The target is a DUF3616 domain-containing protein from Lyngbya aestuarii.

Target sequence: MRGFAIILEIEVEETKPGVLALKPIEKDGQLYRKHFIELDGLGIRELFLHDGDLIILGGPTMDLNGAMRVFRLKNIEKRTEEMIYWQESKHLEVMFDLPIKVGTDKAEGIAHFPCLGQSDSVLIVYDSPAPERRPNGNELLADVFRLKSES

Starting nanobody, numbered sequentially along the chain: QVKLEESGGGLVQAGGSLRLSCAASERPDSIAIVAWFRQAPGAEREFVAVILWPGGSTYYADSVKGRFTISRDNAKVTVYLQMNNLKREDTAVYFCAVYLRDSDYPSFNNLDYWGQGTQVTVSS

This is the structural model for those sequences.
């Protein structure tokens, strides 16, 4: 079964110190917006906001092994209604595939990592890493990628 | 211009089935998304189902999930909505609508082109 990945957008307000409540965000009093994202059958494994864009780590759903991929969803902070995104639209971009071995290297973490003289790099860490990512018993190799769009 | 033609509507008893068709006659290769919406008398138009082309990813409104199936025939560039176990609440005018691949602002509910609609009436 192939479906869209879904992101729920919510707004919160502080009703008193330390107490948050959801605000209506749609015209009919709905407390969320659903955004629909076609990730070529991949699910969302992790996401974070970067410069108004949403960076998405996509991976296999259920118990399937397969590709892991980073997507960029542009201008996520500027929407005023529920949206649908697909890869041929100008809003959703495949950034890169992860250099993984199928059956190992399950990427579980992605974070902004600007320490290589680049303001838009990300760090990828792996759960169940391949043997070459463990050069000895107390080290683990991760990957750093630039988020620059391919032209 | 995209021209959409719906067909397959009609009167059916509760628990019955209908299959709606939506055919695109112009620029069918520019279509990215086909959706079905419906509007009951006195109500706002509501989403029913959507299919992404060519990948075939689908999504259904909760009220129709498990009863309705959206599909596409590649050879004919026709999208179908198979409606099973119909209920009185499904009575509405059904519209197909599309996004083109180059749509600038793909709002989920306000698609680029719309058909004229086909009436579905479910009797008790």
């Amino acid at each position: 079964m192939r479906g869209f990945a879904i992101i729920l957008e919510i707004e919160v307000e502080e009703t008193k110190p330390g107490v948050l409540a959801l605000k209506p965000i749609e015209k009919d009093g709905q407390l969320y917006r659903k955004h629909f994202i076609e990730l070529d059958g991949l699910g969302i494994r992790e996401l974070f906001l970067h410069d108004g864009d949403l960076i998405i780590l996509g991976g296999p759903t259920m118990d399937l092994n397969g590709a892991m991929r980073v997507f960029r969803l542009k201008n996520i902070e500027k929407r005023t209604e529920e949206m649908i995104y697909w890869q041929e639209s100008k809003h959703l971009e495949v950034m890169f595939d992860l250099p993984i071995k199928v059956g190992t290297d399950k990427a579980e973490g992605i974070a902004h990592f600007p320490c290589l003289g680049q303001s838009d790099s990300v760090l990828i860490v792996y759960d169940s890493p391949a043997p070459e990512r463990r050069p000895n018993g107390n080290e683990l190799l991760a990957d750093v990628f630039r988020l620059k769009s391919e032209s | 211009q995209v021209k959409l033609e719906e067909s397959g509507g009609g009167l059916v008893q509760a628990g019955g089935s209908l299959r709606l068709s939506c055919a695109a006659s112009e620029r069918p290769d520019s279509i990215a998304i086909v959706a079905w919406f419906r509007q009951a008398p006195g109500a706002e138009r509501e989403f029913v189902a959507v299919i992404l082309w060519p990948g075939g990813s689908t999504y259904y409104a909760d009220s129709v999930k498990g009863r309705f199936t959206i599909s596409r025939d590649n050879a004919k560039v026709t999208v179908y909505l198979q409606m099973n176990n119909l209920k009185r609440e499904d009575t509405a005018v059904y519209f197909c609508a599309v996004y083109l691949r180059d749509s600038d602002y793909p709002s989920f509910n306000n698609l680029d082109y719309w058909g004229q609609g086909t009436q579905v009436t479910v009797s008790s």

All structures and effects on binding described here came from computational prediction, not from laboratory measurement.

The first step made G56S/Y105G in the starting nanobody, the initial reference. Gly56 in CDR2 had grazed target Arg2, and Tyr105 in CDR3 had rested against target Glu81 and Met83. With these mutations, binding was predicted to weaken, and neither was kept. Ser56 still grazed Arg2, but Gly105 made no lasting contact, and binder Gly55 and Ser57 let go of Arg2. Either loop could have been responsible.

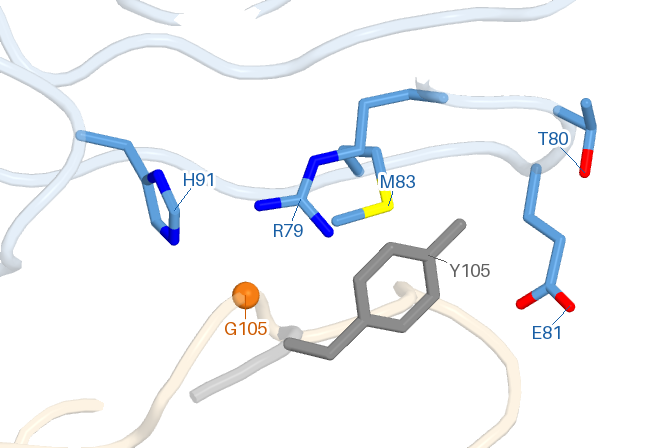
Y105G near target Glu81 and Met83, with the old side chain gray, the new orange and target residues blue. Here and below, any dashes link polar atoms that lie close in one sampled model; the text follows the consensus of the predictions, so the two can differ.

Next came D104E/P106L in CDR3. Asp104 had formed a salt bridge with target Lys90, while Pro106 had sat against target Met83, Ile84, Trp86 and His91. The pair seemed to help modelled binding and became the reference. Glu104 lost the salt bridge; Leu106 kept a backbone hydrogen bond to Ile84 and traded Met83 for target Tyr85. Leucine's hydrophobic packing may have outweighed the loss.

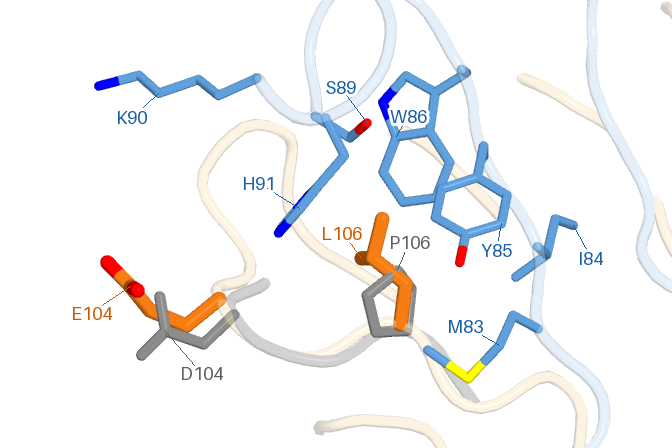
D104E/P106L with target Ile84, Tyr85, Trp86, Lys90 and His91.

A32K/L52E changed two residues lying against target Trp86, with Leu52 also meeting target Glu38. The expected effect on affinity was strongly detrimental, and the reference stood. No reliable pose emerged, but charges beside the indole and repulsion from Glu38 were plausible causes.

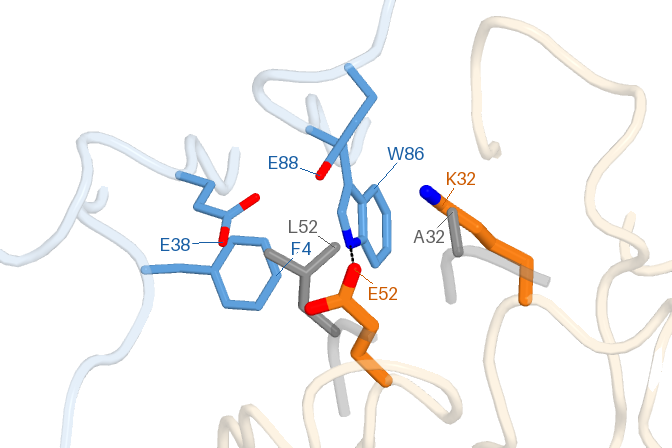
A32K/L52E with target Phe4, Glu38, Trp86 and Glu88.

R101S/F108N replaced an arginine paired with target Glu88 and a phenylalanine set against target Phe36, Glu82, Met83 and Ile84. Binding was predicted to weaken sharply, so both were dropped. The nanobody could not be placed with confidence, perhaps because a salt bridge and a hydrophobic anchor disappeared together.

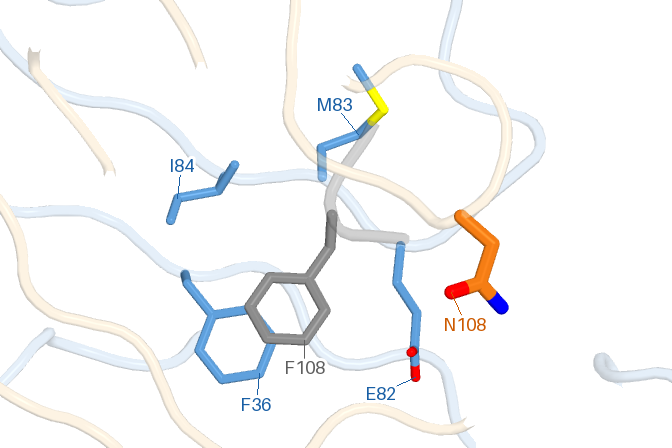
F108N overlaid on the reference pose, near target Phe36 and Ile84.

S57R/Y59H returned to CDR2. Ser57 had nestled against target Arg2, Gly3 and Phe4 and hydrogen-bonded to Glu38; Tyr59 had contacted target Ile6, Lys34 and Phe36. This step seemed to hurt computed binding badly and was discarded. The pose was uncertain, though arginine may have been too large for the serine's site.

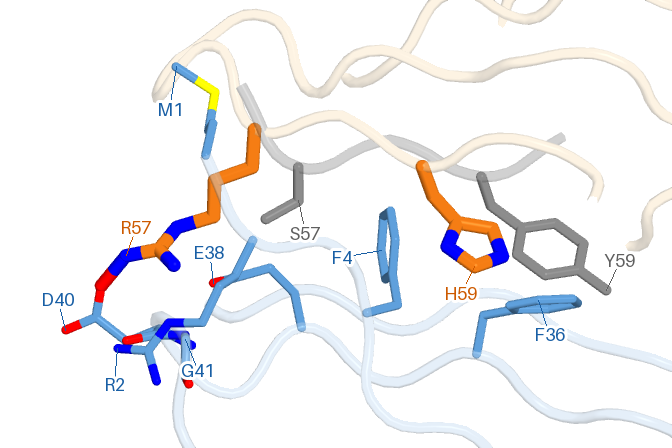
S57R/Y59H with target Arg2, Phe4, Phe36 and Glu38.

G55W/S57H altered the same serine along with Gly55, which had made a backbone hydrogen bond to target Arg2. The predicted effect on affinity was severely detrimental, leaving the reference unchanged. Without a dependable pose, crowding by the two new rings was only a guess.

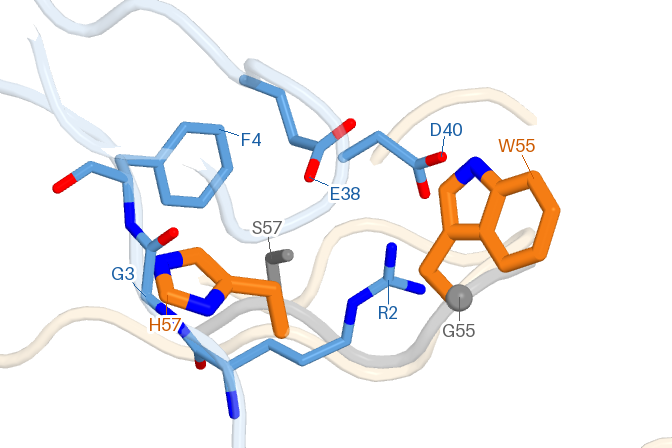
G55W/S57H overlaid on the reference pose, near target Arg2, Phe4 and Glu38.

In L100T/F108L, the original Leu100 had only brushed target Trp86, whereas Phe108 had covered the patch around target Phe36 and Ile84. Once these were applied, modelled binding fell steeply, and they were set aside. No trustworthy contacts could be read. Since Leu100 touched so little, leucine was possibly a poor substitute for the ring at 108, although threonine could also have disturbed the loop.

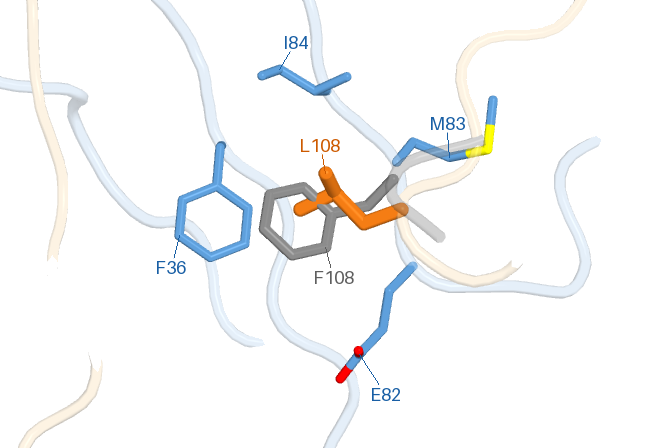
F108L with target Phe36, Glu82, Met83 and Ile84.

The eighth step combined I33P/L52S/S57T/L106P. Ile33 and Leu52 had leaned on target Trp86, Leu52 and Ser57 had met target Glu38, and Leu106 had lain along target Ile84 to Trp86. The set appeared to help predicted binding and became the reference. Ser52 gained a hydrogen bond to Glu38, Pro33 and Thr57 preserved their predecessors' contacts, and the restored Pro106 regained target Met83. Binder Val50, Ser103 and Tyr105 picked up target Ile84, His91 and Thr80, respectively. A hydroxyl probably suited the carboxylate better than leucine had, but no mutation was tested alone.

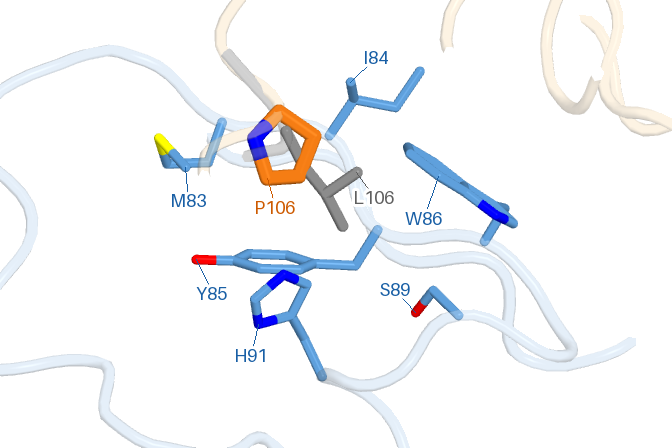
L106P with target Met83, Ile84, Trp86 and His91.

S52H/T58N exchanged the serine bonded to target Glu38 and a threonine that touched target Met1 and paired backbones with Arg2. The expected effect on affinity was a large loss, and the reference held. The pose was unresolved; histidine may not have fitted where the small hydroxyl had.

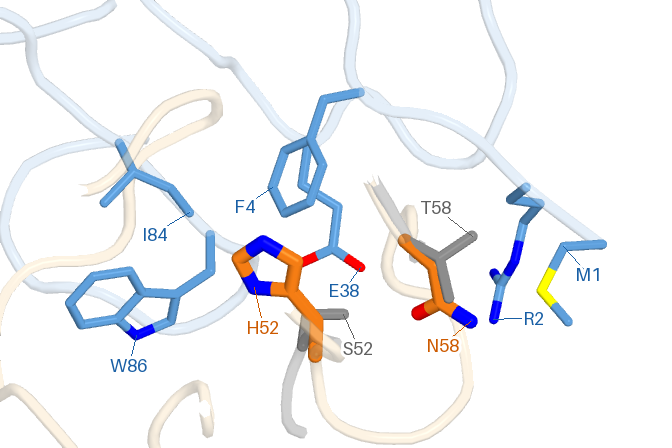
S52H/T58N overlaid on the reference pose, near target Met1, Arg2 and Glu38.

V50L/S52H/D102M/Y105W followed. Val50 had touched target Ile84, Ser52 had bonded to target Glu38, Asp102 had skimmed target Lys90, and Tyr105 had engaged target Thr80, Glu81 and Met83. Binding was predicted to weaken greatly, and none was retained. No credible pose was found. His52 again came under suspicion, though the three other mutations obscured the cause.

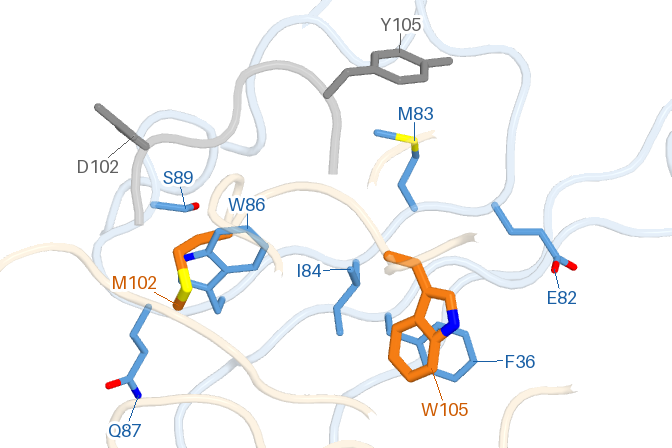
D102M/Y105W overlaid on the reference pose, with target Met83, Ile84 and Trp86.

G55A/N109L changed residues in only glancing contact with target Glu38 and Glu81, respectively. It seemed to hurt modelled binding and was not adopted. Ala55 remained marginal, Leu109 had no stable partner, and binder Tyr59 lost target Phe4. These small shifts explained little, though the CDR2 turn may have needed glycine's flexibility.

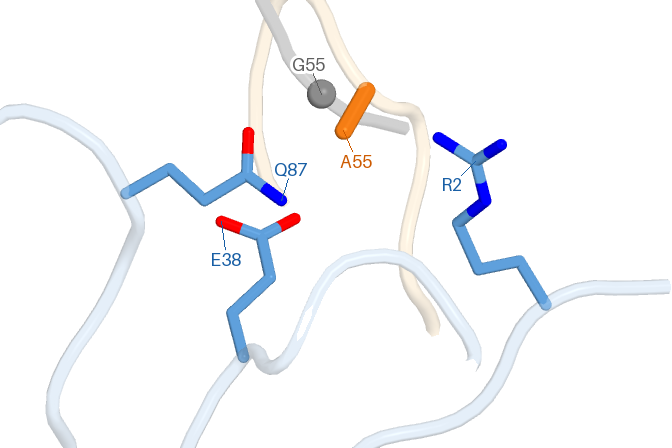
G55A with target Arg2, Glu38 and Gln87.

Before A32G/P54S, Ala32 had rested on target Trp86 and Pro54 on target Glu88. The predicted effect on affinity was beneficial, making this the reference. Both new residues touched the target only lightly, and CDR2 shed packing against target Met1, Arg2 and Phe4. The contacts did not account for the gain; relief of loop strain was one possibility.

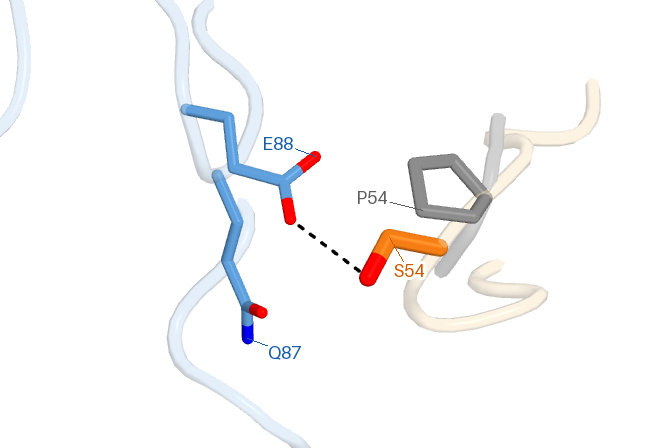
P54S with target Gln87 and Glu88.

Y59R/S103R replaced a tyrosine lying on target Phe36 and a serine with a backbone hydrogen bond to target His91. With both arginines in place, binding was expected to weaken, so the reference stayed. Yet Arg59 reached target Phe4, Ile6 and Phe36, and Arg103 kept the bond. Placing a charge on that hydrophobic patch may have cost more than the extra packing returned.

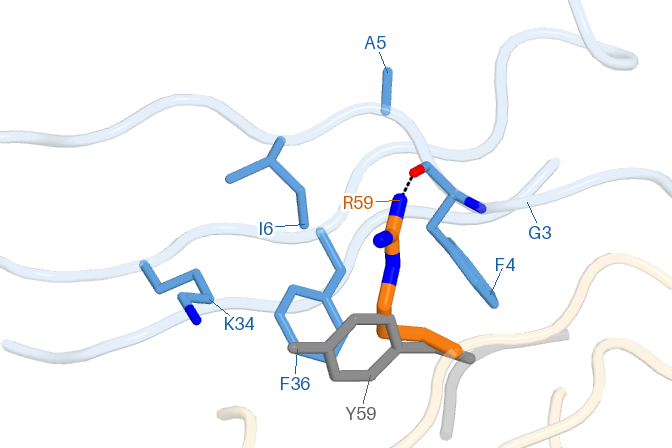
Y59R with target Phe4, Ile6, Lys34 and Phe36.

S54K/Y59M revisited that tyrosine together with Ser54, which had grazed target Gln87 and Glu88. It looked neutral for predicted binding and was not carried forward. Lys54 settled against Glu88, and Met59 against target Phe4 and Phe36, suggesting that an uncharged hydrophobic chain could stand in for the ring.

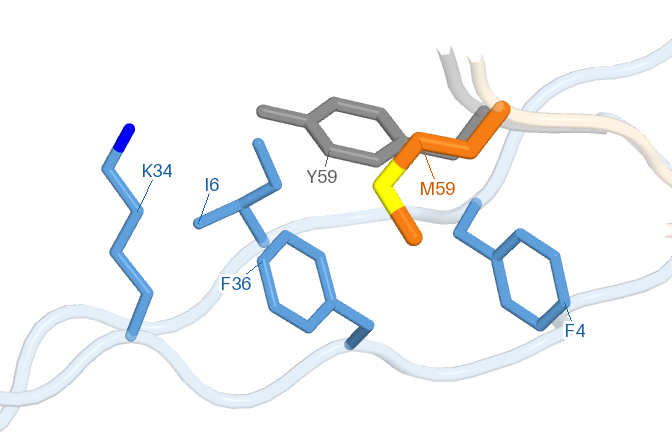
Y59M with target Phe4, Ile6, Lys34 and Phe36.

P33Y/G55Y/Y99W/P106Y introduced four aromatic residues. Pro33, Tyr99 and Pro106 had surrounded target Trp86, while Gly55 had brushed target Glu38. The computed effect on affinity was strongly detrimental, and the set was rejected. Tyr33 and Tyr55 gained hydrogen bonds to target Glu38 and Glu88, respectively, but Trp99 lost Trp86, and Tyr106 lost target Met83, Tyr85 and His91. The added bulk probably disrupted the fit of CDR3.

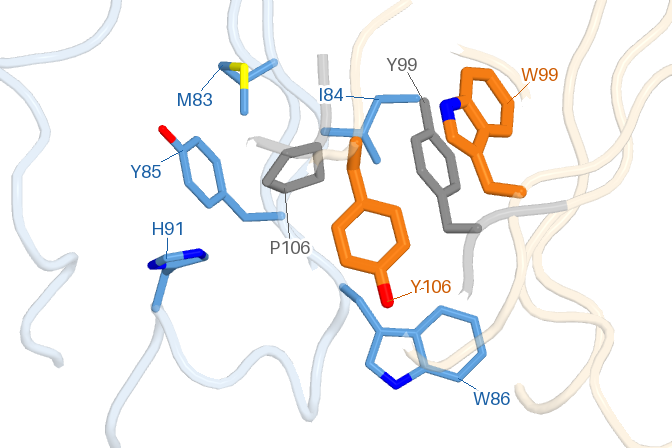
Y99W/P106Y with target Met83, Ile84, Trp86 and His91.

In T57N/P106A, Thr57 had contacted target Gly3, Phe4 and Glu38, and Pro106 had spanned target Met83 to Trp86 and His91. Binding was predicted to weaken, and the reference remained. Asn57 kept the threonine's contacts and added target Arg2, whereas Ala106 lost Met83, Tyr85 and His91. Reduced packing at 106 was thus the likelier cause.

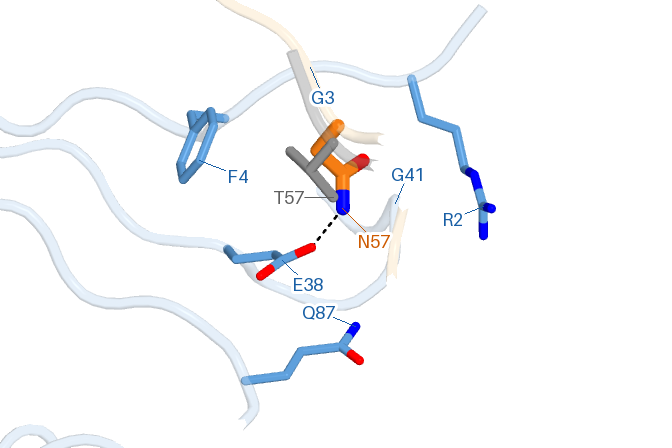
T57N with target Arg2, Gly3, Phe4 and Glu38.

T57S/D112T changed the same threonine and an aspartate with no regular target contact. Modelled binding seemed unaffected, and the reference was kept. Ser57 still met target Phe4 and hydrogen-bonded to Glu38, so the hydroxyl apparently mattered more than threonine's methyl group.

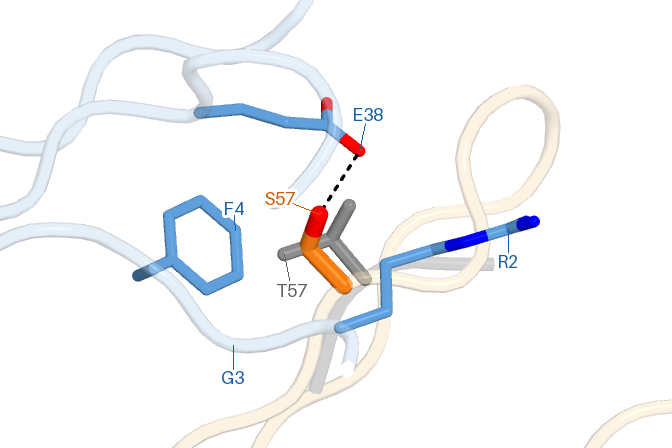
T57S with target Arg2, Gly3, Phe4 and Glu38.

The best design was the reference from the twelfth step, carrying A32G/I33P/L52S/P54S/S57T/D104E. It was predicted to bind far better than the start, with moderate confidence in the interface.

Final sequence: QVKLEESGGGLVQAGGSLRLSCAASERPDSIGPVAWFRQAPGAEREFVAVISWSGGTTYYADSVKGRFTISRDNAKVTVYLQMNNLKREDTAVYFCAVYLRDSEYPSFNNLDYWGQGTQVTVSS

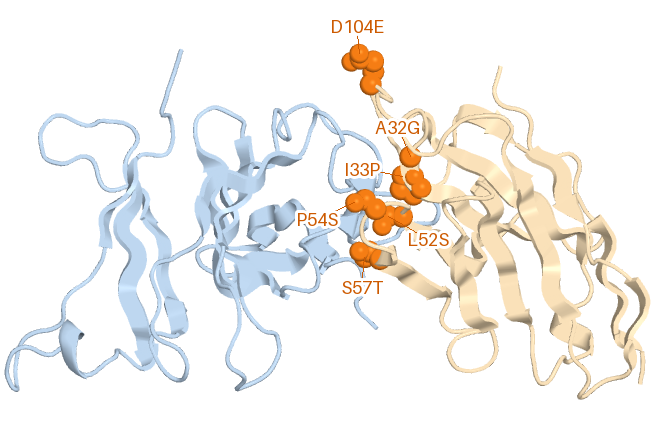
The final complex, with the target pale blue, the binder pale orange and side chains that differ from the start as orange spheres.

Overall, the predictions favored a CDR3 that paired its backbone with target Glu82 and Ile84 and packed hydrophobic side chains around them. That meant Phe108 against target Phe36, Tyr105 against target Met83, and proline or leucine at 106, joining Tyr99 and Pro33 around target Trp86. At the polar edge of the final model, Ser107 bonded to target Glu81 and Glu104 formed a salt bridge with target Lys90. In CDR2, they favored small hydroxyl residues at 52 and 57 facing target Glu38, glycine at 55, a backbone bond from 58 to target Arg2, and tyrosine or methionine at 59.

They disfavored bulky residues at 55 and 57, histidine or glutamate at 52, charge against the hydrophobic patches, and removal of the rings at 105 and 108. Because mutations always came in groups, these preferences remained inferences, and additional contacts alone were a poor guide to predicted affinity.